The surface this binder covers is mostly loops, with a short stretch of helix, and it offers lysines, an arginine and asparagines alongside a tyrosine and a few aliphatic and acidic side chains. It belongs to a pentapeptide repeat-containing protein from Haloplasma contractile, and the binder is an antibody Fv.

Target: MNAWMDDAILKNALLCDALIGDQLIRANLENADLTGSRLYGADFTYANLKGIKLLCKEIEKTKFNGAIYNGDTIFPDNFIPEQHGMKKASK

Starting design: VH: EVQLQQSGPELVKPGASVKISCKASGYISSKSTINWMKQSPEKSLEWIGEIDTAKGKVTDNQKFKAKATLTVDKSSSTAYMQLKSLTSEDSAVYYCARMPFDYWGQGTSVTVSS VL: DIVLTQSPASLAVSLGQRATISCRASESVTKDDMSFLQWYQQKPGQPPKVLIYAGDNLESGVPARFSGSGSGTDFSLNIHPVEEDDIAMYFCQQLLKLPYTFGGGTKLEIK

All structures and outcomes here are computed predictions, plausible but unverified by measurement. Binder residues carry HC or LC for the heavy or light chain, and unlabelled residues belong to the target. Numbering runs sequentially along each chain, without an antibody scheme. Substitutions are made in the working design, the best one so far.

## Design 1: HC M99N

Problem: HC M99, in CDR-H3, rests against target Y46 and N65, its backbone hydrogen-bonding to N65. With HC M99N, is binding tightened or loosened?

Solution: Tightened, by the look of the prediction. Asparagine keeps the backbone bond and the Y46 packing, and adds a hydrogen bond to Y46. Its amide probably suits the partly polar tyrosine better than methionine does. This becomes the working design.

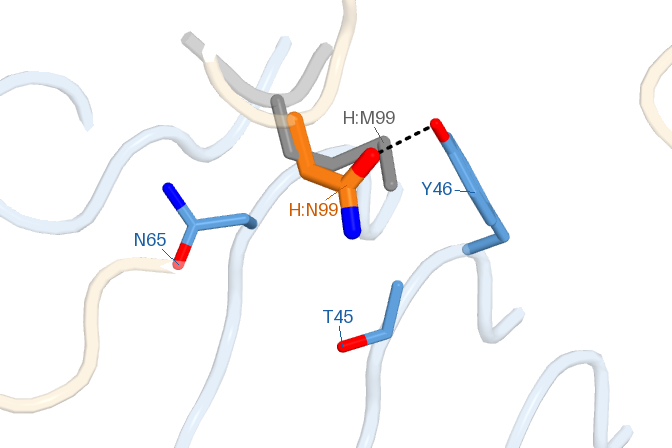
HC M99N is shown with target T45, Y46 and N65, the old side chain gray, the new one orange and the target's residues blue. Throughout, dashed lines are the polar contacts of just the one model drawn; some don't hold up in repeat predictions, and the text doesn't count them.

## Design 2: HC N99R/LC L58F

Problem: HC N99 bonds to Y46 and N65, while LC L58 in CDR-L2 grazes S90. Does HC N99R/LC L58F leave binding unchanged?

Solution: No, predicted binding goes down sharply. LC F58 makes a backbone hydrogen bond to S90. The arginine trades Y46 for T45 and brings positive charge near K63, which loses its bond to HC T33. Repulsion is a likely cause, though neither substitution is tested alone.

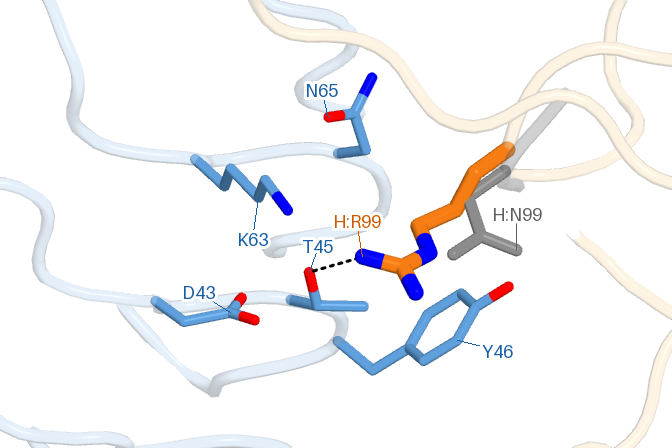
HC N99R is shown with target D43, T45, Y46, K63 and N65.

## Design 3: HC R98N/LC D32A

Problem: HC R98 in CDR-H3 brushes N65 and G85. LC D32 in CDR-L1 lies against I9 and hydrogen-bonds to N28. Is HC R98N/LC D32A an improvement?

Solution: No, a predicted regression. HC N98 makes no lasting contact, and LC A32 still meets I9 and N28 but bonds through its backbone. HC D102 stops leaning on K87, so the arginine may help shape its loop, but either substitution could be responsible.

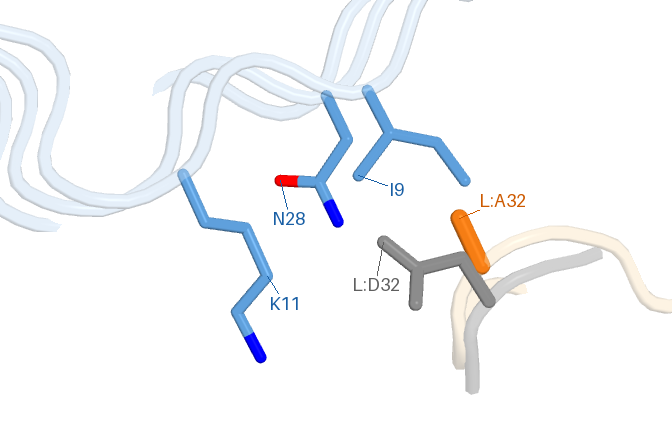
LC D32A appears beside target I9, K11 and N28.

## Design 4: LC L96S

Problem: LC L96 in CDR-L3 holds R26 through a backbone hydrogen bond. Suppose LC L96S were present. Would this be a poorer binder?

Solution: No, it is modelled as about as good as before. Serine makes the same bond, which needs no leucine side chain. The working design keeps leucine.

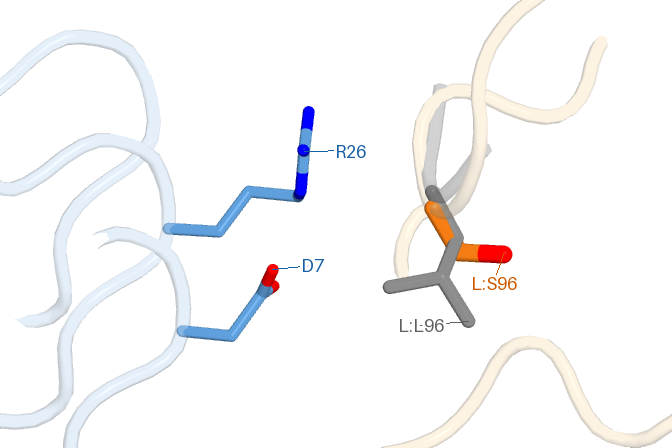
LC L96S appears beside target D7 and R26.

## Design 5: LC Y53W

Problem: Framework residue LC Y53 nestles against I68, K87 and K88, hydrogen-bonding to the K88 backbone. Imagine a version differing only by LC Y53W. How would its affinity compare?

Solution: Its computed affinity is lower. Tryptophan also reaches A89, but the hydrogen bond disappears, as does packing of HC P100 and HC D102 with K87 and of LC M34 with I68. The larger ring lacks the hydroxyl and probably crowds its neighbours.

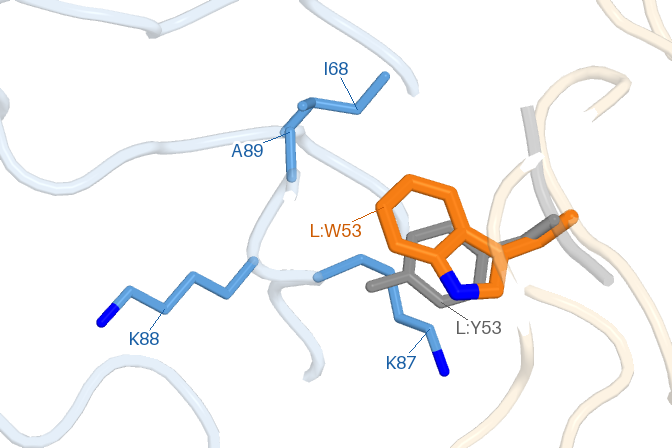
LC Y53W is drawn with target I68, K87, K88 and A89.

## Design 6: HC F101W/LC N57S

Problem: HC F101 in CDR-H3 skims Y46, and LC N57 in CDR-L2 hydrogen-bonds to the side chain and backbone of S90. Is binding worse or better with HC F101W/LC N57S?

Solution: Worse, in the prediction. The binder sits differently, with the tryptophan off the target and the serine just reaching K87. Serine may be too short for S90, or the added bulk may shift the binder.

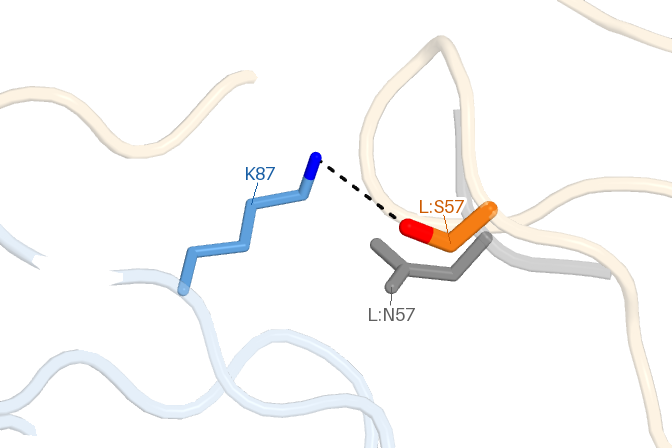
LC N57S is shown near target K87, with the old binder laid onto the new pose.

## Design 7: HC N99M/P100A

Problem: HC N99 bonds to Y46 and N65, and its neighbour HC P100 fits against Y46, G66 and K87. With HC N99M/P100A, is binding tightened or loosened?

Solution: Greatly loosened, as modelled. Methionine now lies against G85, and alanine only brushes Y46 and G66. Methionine reaches Y46 in the starting design, where proline follows it, so the rigid ring probably holds this loop in place.

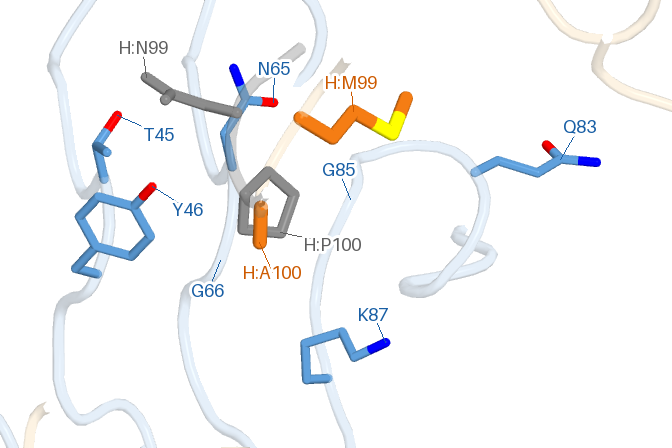
HC N99M/P100A is drawn with target residues including Y46, N65, G66, G85 and K87.

## Design 8: HC S30D

Problem: HC S30 in CDR-H1 has no consistent partner on the target. Does HC S30D leave binding unchanged?

Solution: Yes, predicted binding is essentially unchanged. Aspartate finds no partner either, so its charge presumably goes unused. Serine stays.

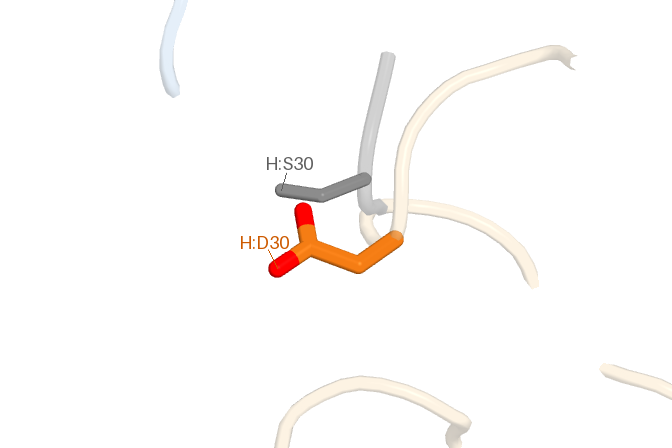
HC S30D is shown with no target residue close enough to draw.

## Design 9: HC T33D/LC L96S

Problem: HC T33 in CDR-H1 hydrogen-bonds to K63, and the LC L96 backbone to R26. Does HC T33D/LC L96S represent an improvement in binding?

Solution: Yes, a predicted improvement. HC D33 forms a salt bridge with K63, LC S96 keeps the backbone bond, and LC K31 gains a salt bridge to D7, though it and LC Y100 lose bonds to R26. Since LC L96S alone is neutral, pairing an acid with K63 is the likelier cause. Both substitutions enter the working design.

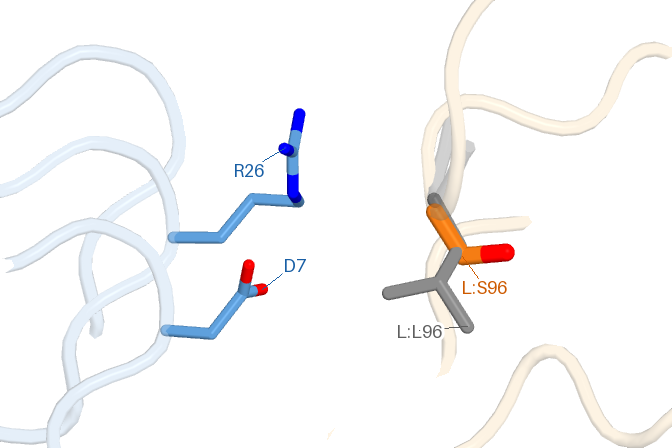
LC L96S is drawn with target D7 and R26.

## Design 10: LC D32E

Problem: LC D32 hydrogen-bonds to N28. Suppose LC D32E were present. Would the binder become poorer?

Solution: No, it is expected to do about as well. The longer acid gives up N28 and settles against I9, perhaps an even exchange. Aspartate stays.

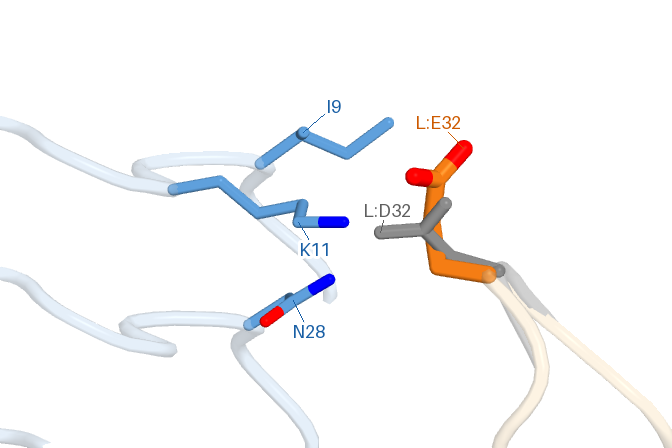
LC D32E is shown with target I9, K11 and N28.

## Design 11: HC K55L

Problem: HC K55 in CDR-H2 only just reaches G41. Imagine HC K55L as the sole difference. How would affinity compare?

Solution: Computed affinity is comparable. Leucine makes no lasting contact, and the lysine apparently has little to lose. The substitution is not kept.

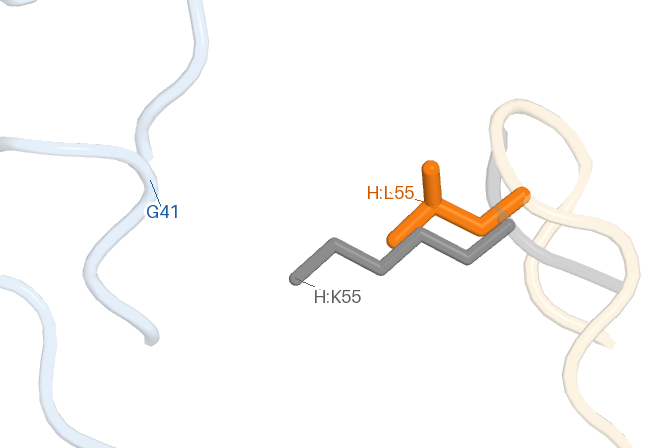
HC K55L appears with target G41.

## Design 12: HC K31H/R98H

Problem: HC K31 in CDR-H1 hydrogen-bonds to the E60 backbone, while HC R98 grazes N65 and G85. Is binding worse or better with HC K31H/R98H?

Solution: Worse, as computed. HC H31 leans on K61 instead, HC H98 finds no partner, and HC N99 loses its packing with Y46. Histidine may lack the reach for E60, or CDR-H3 may be unsettled without its arginine.

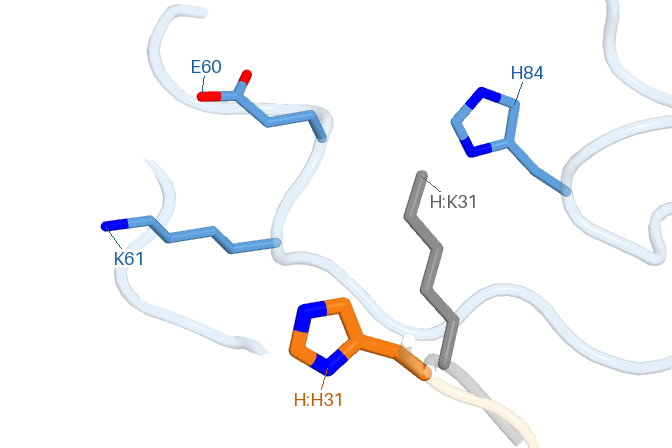
HC K31H is drawn with target E60, K61 and H84.

## Design 13: LC S96P

Problem: LC S96 bonds to R26 through its backbone. With LC S96P, is binding tightened or loosened?

Solution: Loosened, the prediction suggests. Proline keeps that bond, but neighbouring LC L95 loses its own to R26. Leucine and serine both serve here, so proline's constraint on the backbone is the likely trouble.

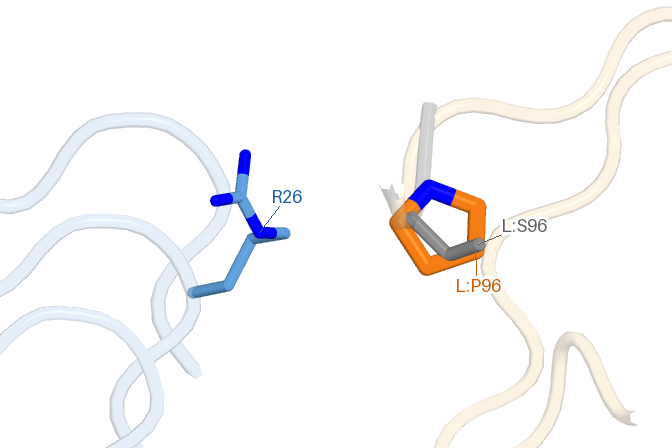
LC S96P appears beside target R26.

## Design 14: HC N99M/LC S96L

Problem: HC N99 touches T45 and bonds to Y46 and N65, while LC S96 bonds to R26. Does restoring the starting residues, HC N99M/LC S96L, leave binding unchanged?

Solution: No, modelled binding goes down. Leucine retains the R26 bond, while methionine rests on Y46 and N65 without hydrogen-bonding to either. Together with designs 1 and 4, this points to the loss of asparagine.

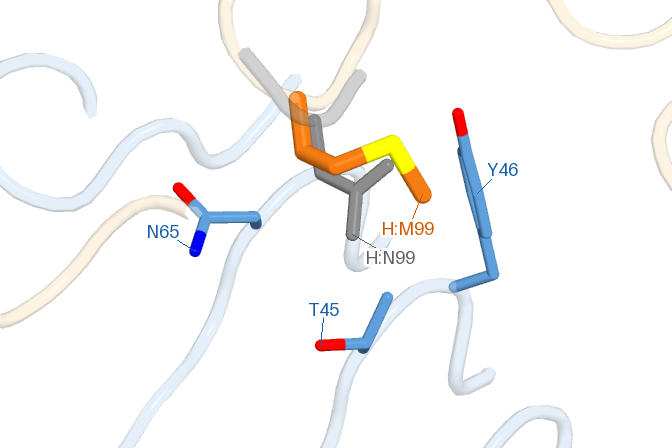
HC N99M is shown with target T45, Y46 and N65.

## Design 15: HC K57M/R98L

Problem: HC K57 in CDR-H2 hydrogen-bonds to Q23, and HC R98 skims N65 and G85. Is HC K57M/R98L an improvement?

Solution: No, a computed regression. Neither new side chain engages the target, and HC N99 turns from Y46 toward G85. This again suggests that the arginine supports CDR-H3, although losing the Q23 bond may also matter.

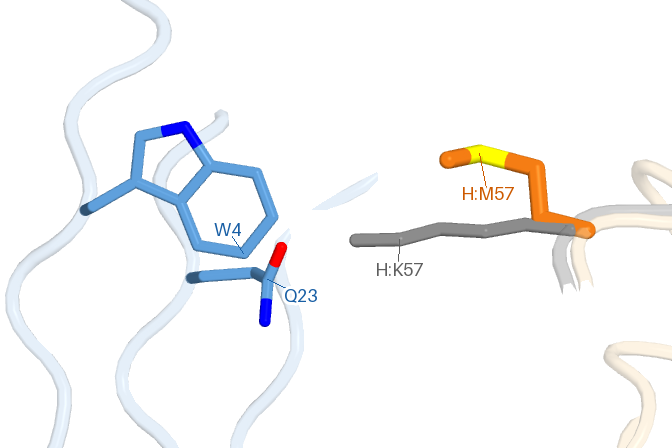
HC K57M is drawn with target W4 and Q23.

## Design 16: HC Y27T

Problem: HC Y27 in CDR-H1 meets Q83 and H84 in the starting design but has no firm contact in the working design. Suppose HC Y27T were present. Would binding be poorer?

Solution: No, it is predicted to be about as good. Threonine makes no firm contact either, so the ring seems dispensable. The working design is unaltered.

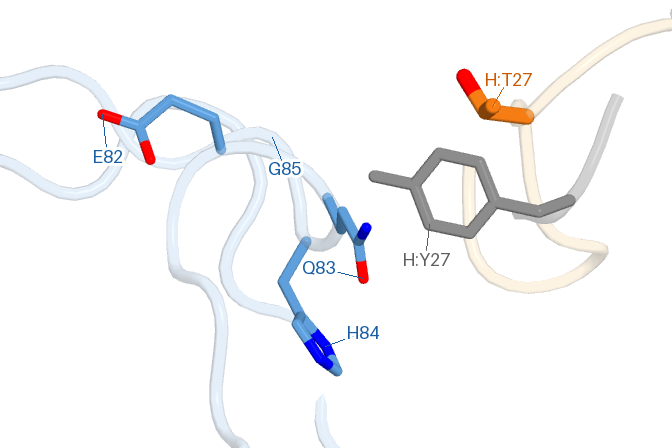
HC Y27T appears with target E82, Q83, H84 and G85.

## Design 17: HC D33T/P100A

Problem: HC D33 pairs with K63, and HC P100 sits against Y46 and G66. Imagine a version differing only by HC D33T/P100A. How would its affinity compare?

Solution: Expected affinity is much lower. The salt bridge becomes a hydrogen bond, alanine keeps Y46 but loses G66, and HC N99 lets go of Y46. Lost charge pairing and a slacker loop probably add together.

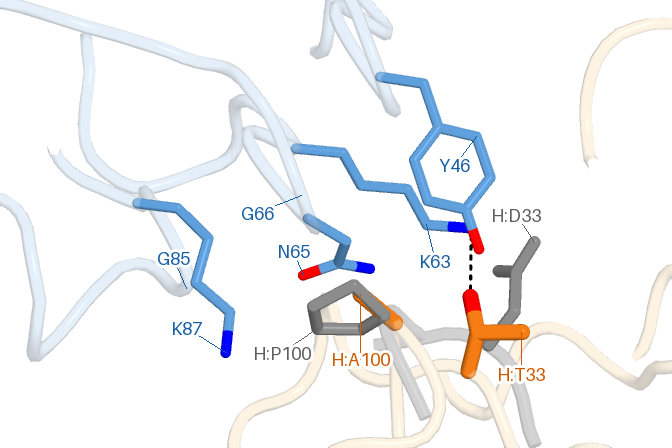
HC D33T/P100A is shown with target Y46, K63, N65, G66, G85 and K87.

## Design 18: LC E59L/L95R

Problem: LC E59 in CDR-L2 forms a salt bridge with K87. LC L95 in CDR-L3 lies against Y46, its backbone bonding to R26. Is binding worse or better with LC E59L/L95R?

Solution: Far worse, by prediction. LC L59 merely brushes K87, which now has the like charge of HC R98 nearby, and LC R95 keeps Y46 but loses R26. Removing an acid and adding a base both plausibly hurt against these basic residues, though their shares are unknown.

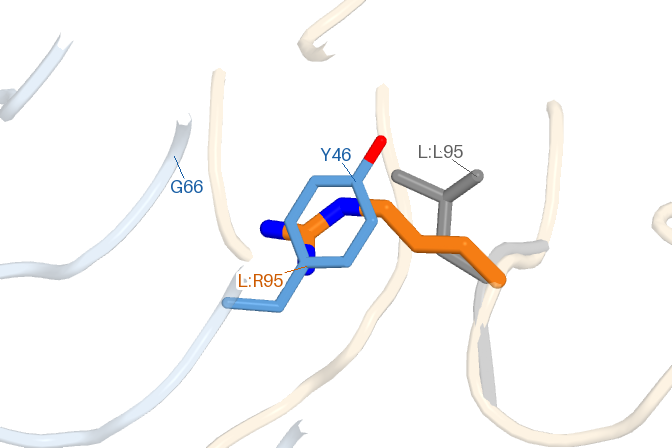
LC L95R is drawn with target Y46 and G66.

## What the predictions favor

The best design overall is design 9, which carries HC T33D/M99N and LC L96S and is predicted to bind far better than the start.

Final design: VH: EVQLQQSGPELVKPGASVKISCKASGYISSKSDINWMKQSPEKSLEWIGEIDTAKGKVTDNQKFKAKATLTVDKSSSTAYMQLKSLTSEDSAVYYCARNPFDYWGQGTSVTVSS VL: DIVLTQSPASLAVSLGQRATISCRASESVTKDDMSFLQWYQQKPGQPPKVLIYAGDNLESGVPARFSGSGSGTDFSLNIHPVEEDDIAMYFCQQLSKLPYTFGGGTKLEIK

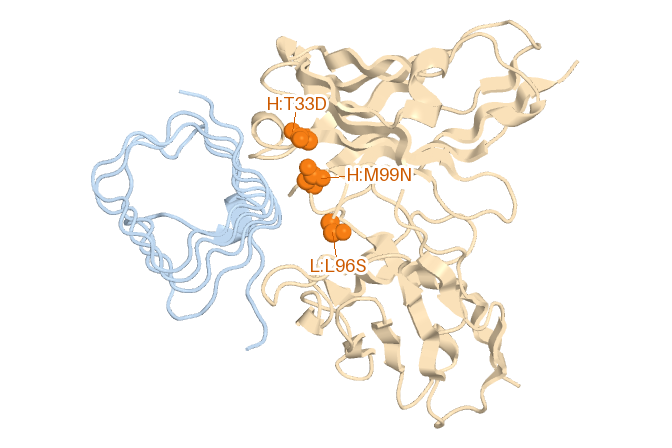
The whole final complex is shown with the target pale blue, the binder pale orange and the side chains that differ from the start as orange spheres.

Around target Y46, N65 and G66, the predictions favor a compact, preshaped CDR-H3: a small amide at HC position 99, in preference to methionine or arginine, followed by proline. HC R98 also seems worth keeping despite its faint contacts. Every design replacing it or HC P100 fares worse, although neither is changed alone.

They also favor acids facing the target's lysines, with HC D33 and HC D52 at K63, and HC D102 and LC E59 at K87. Tyrosine suits LC position 53, where it combines packing with a bond to K88, and asparagine at LC position 57 reaches S90. Target R26 is held by the backbone of LC positions 95 and 96, and the latter accepts leucine or serine.

The predictions argue against added positive charge near K63, tryptophan at LC position 53 and proline at LC position 96. The substitutions tried at HC positions 27, 30 and 55, which scarcely engage the target, make little predicted difference.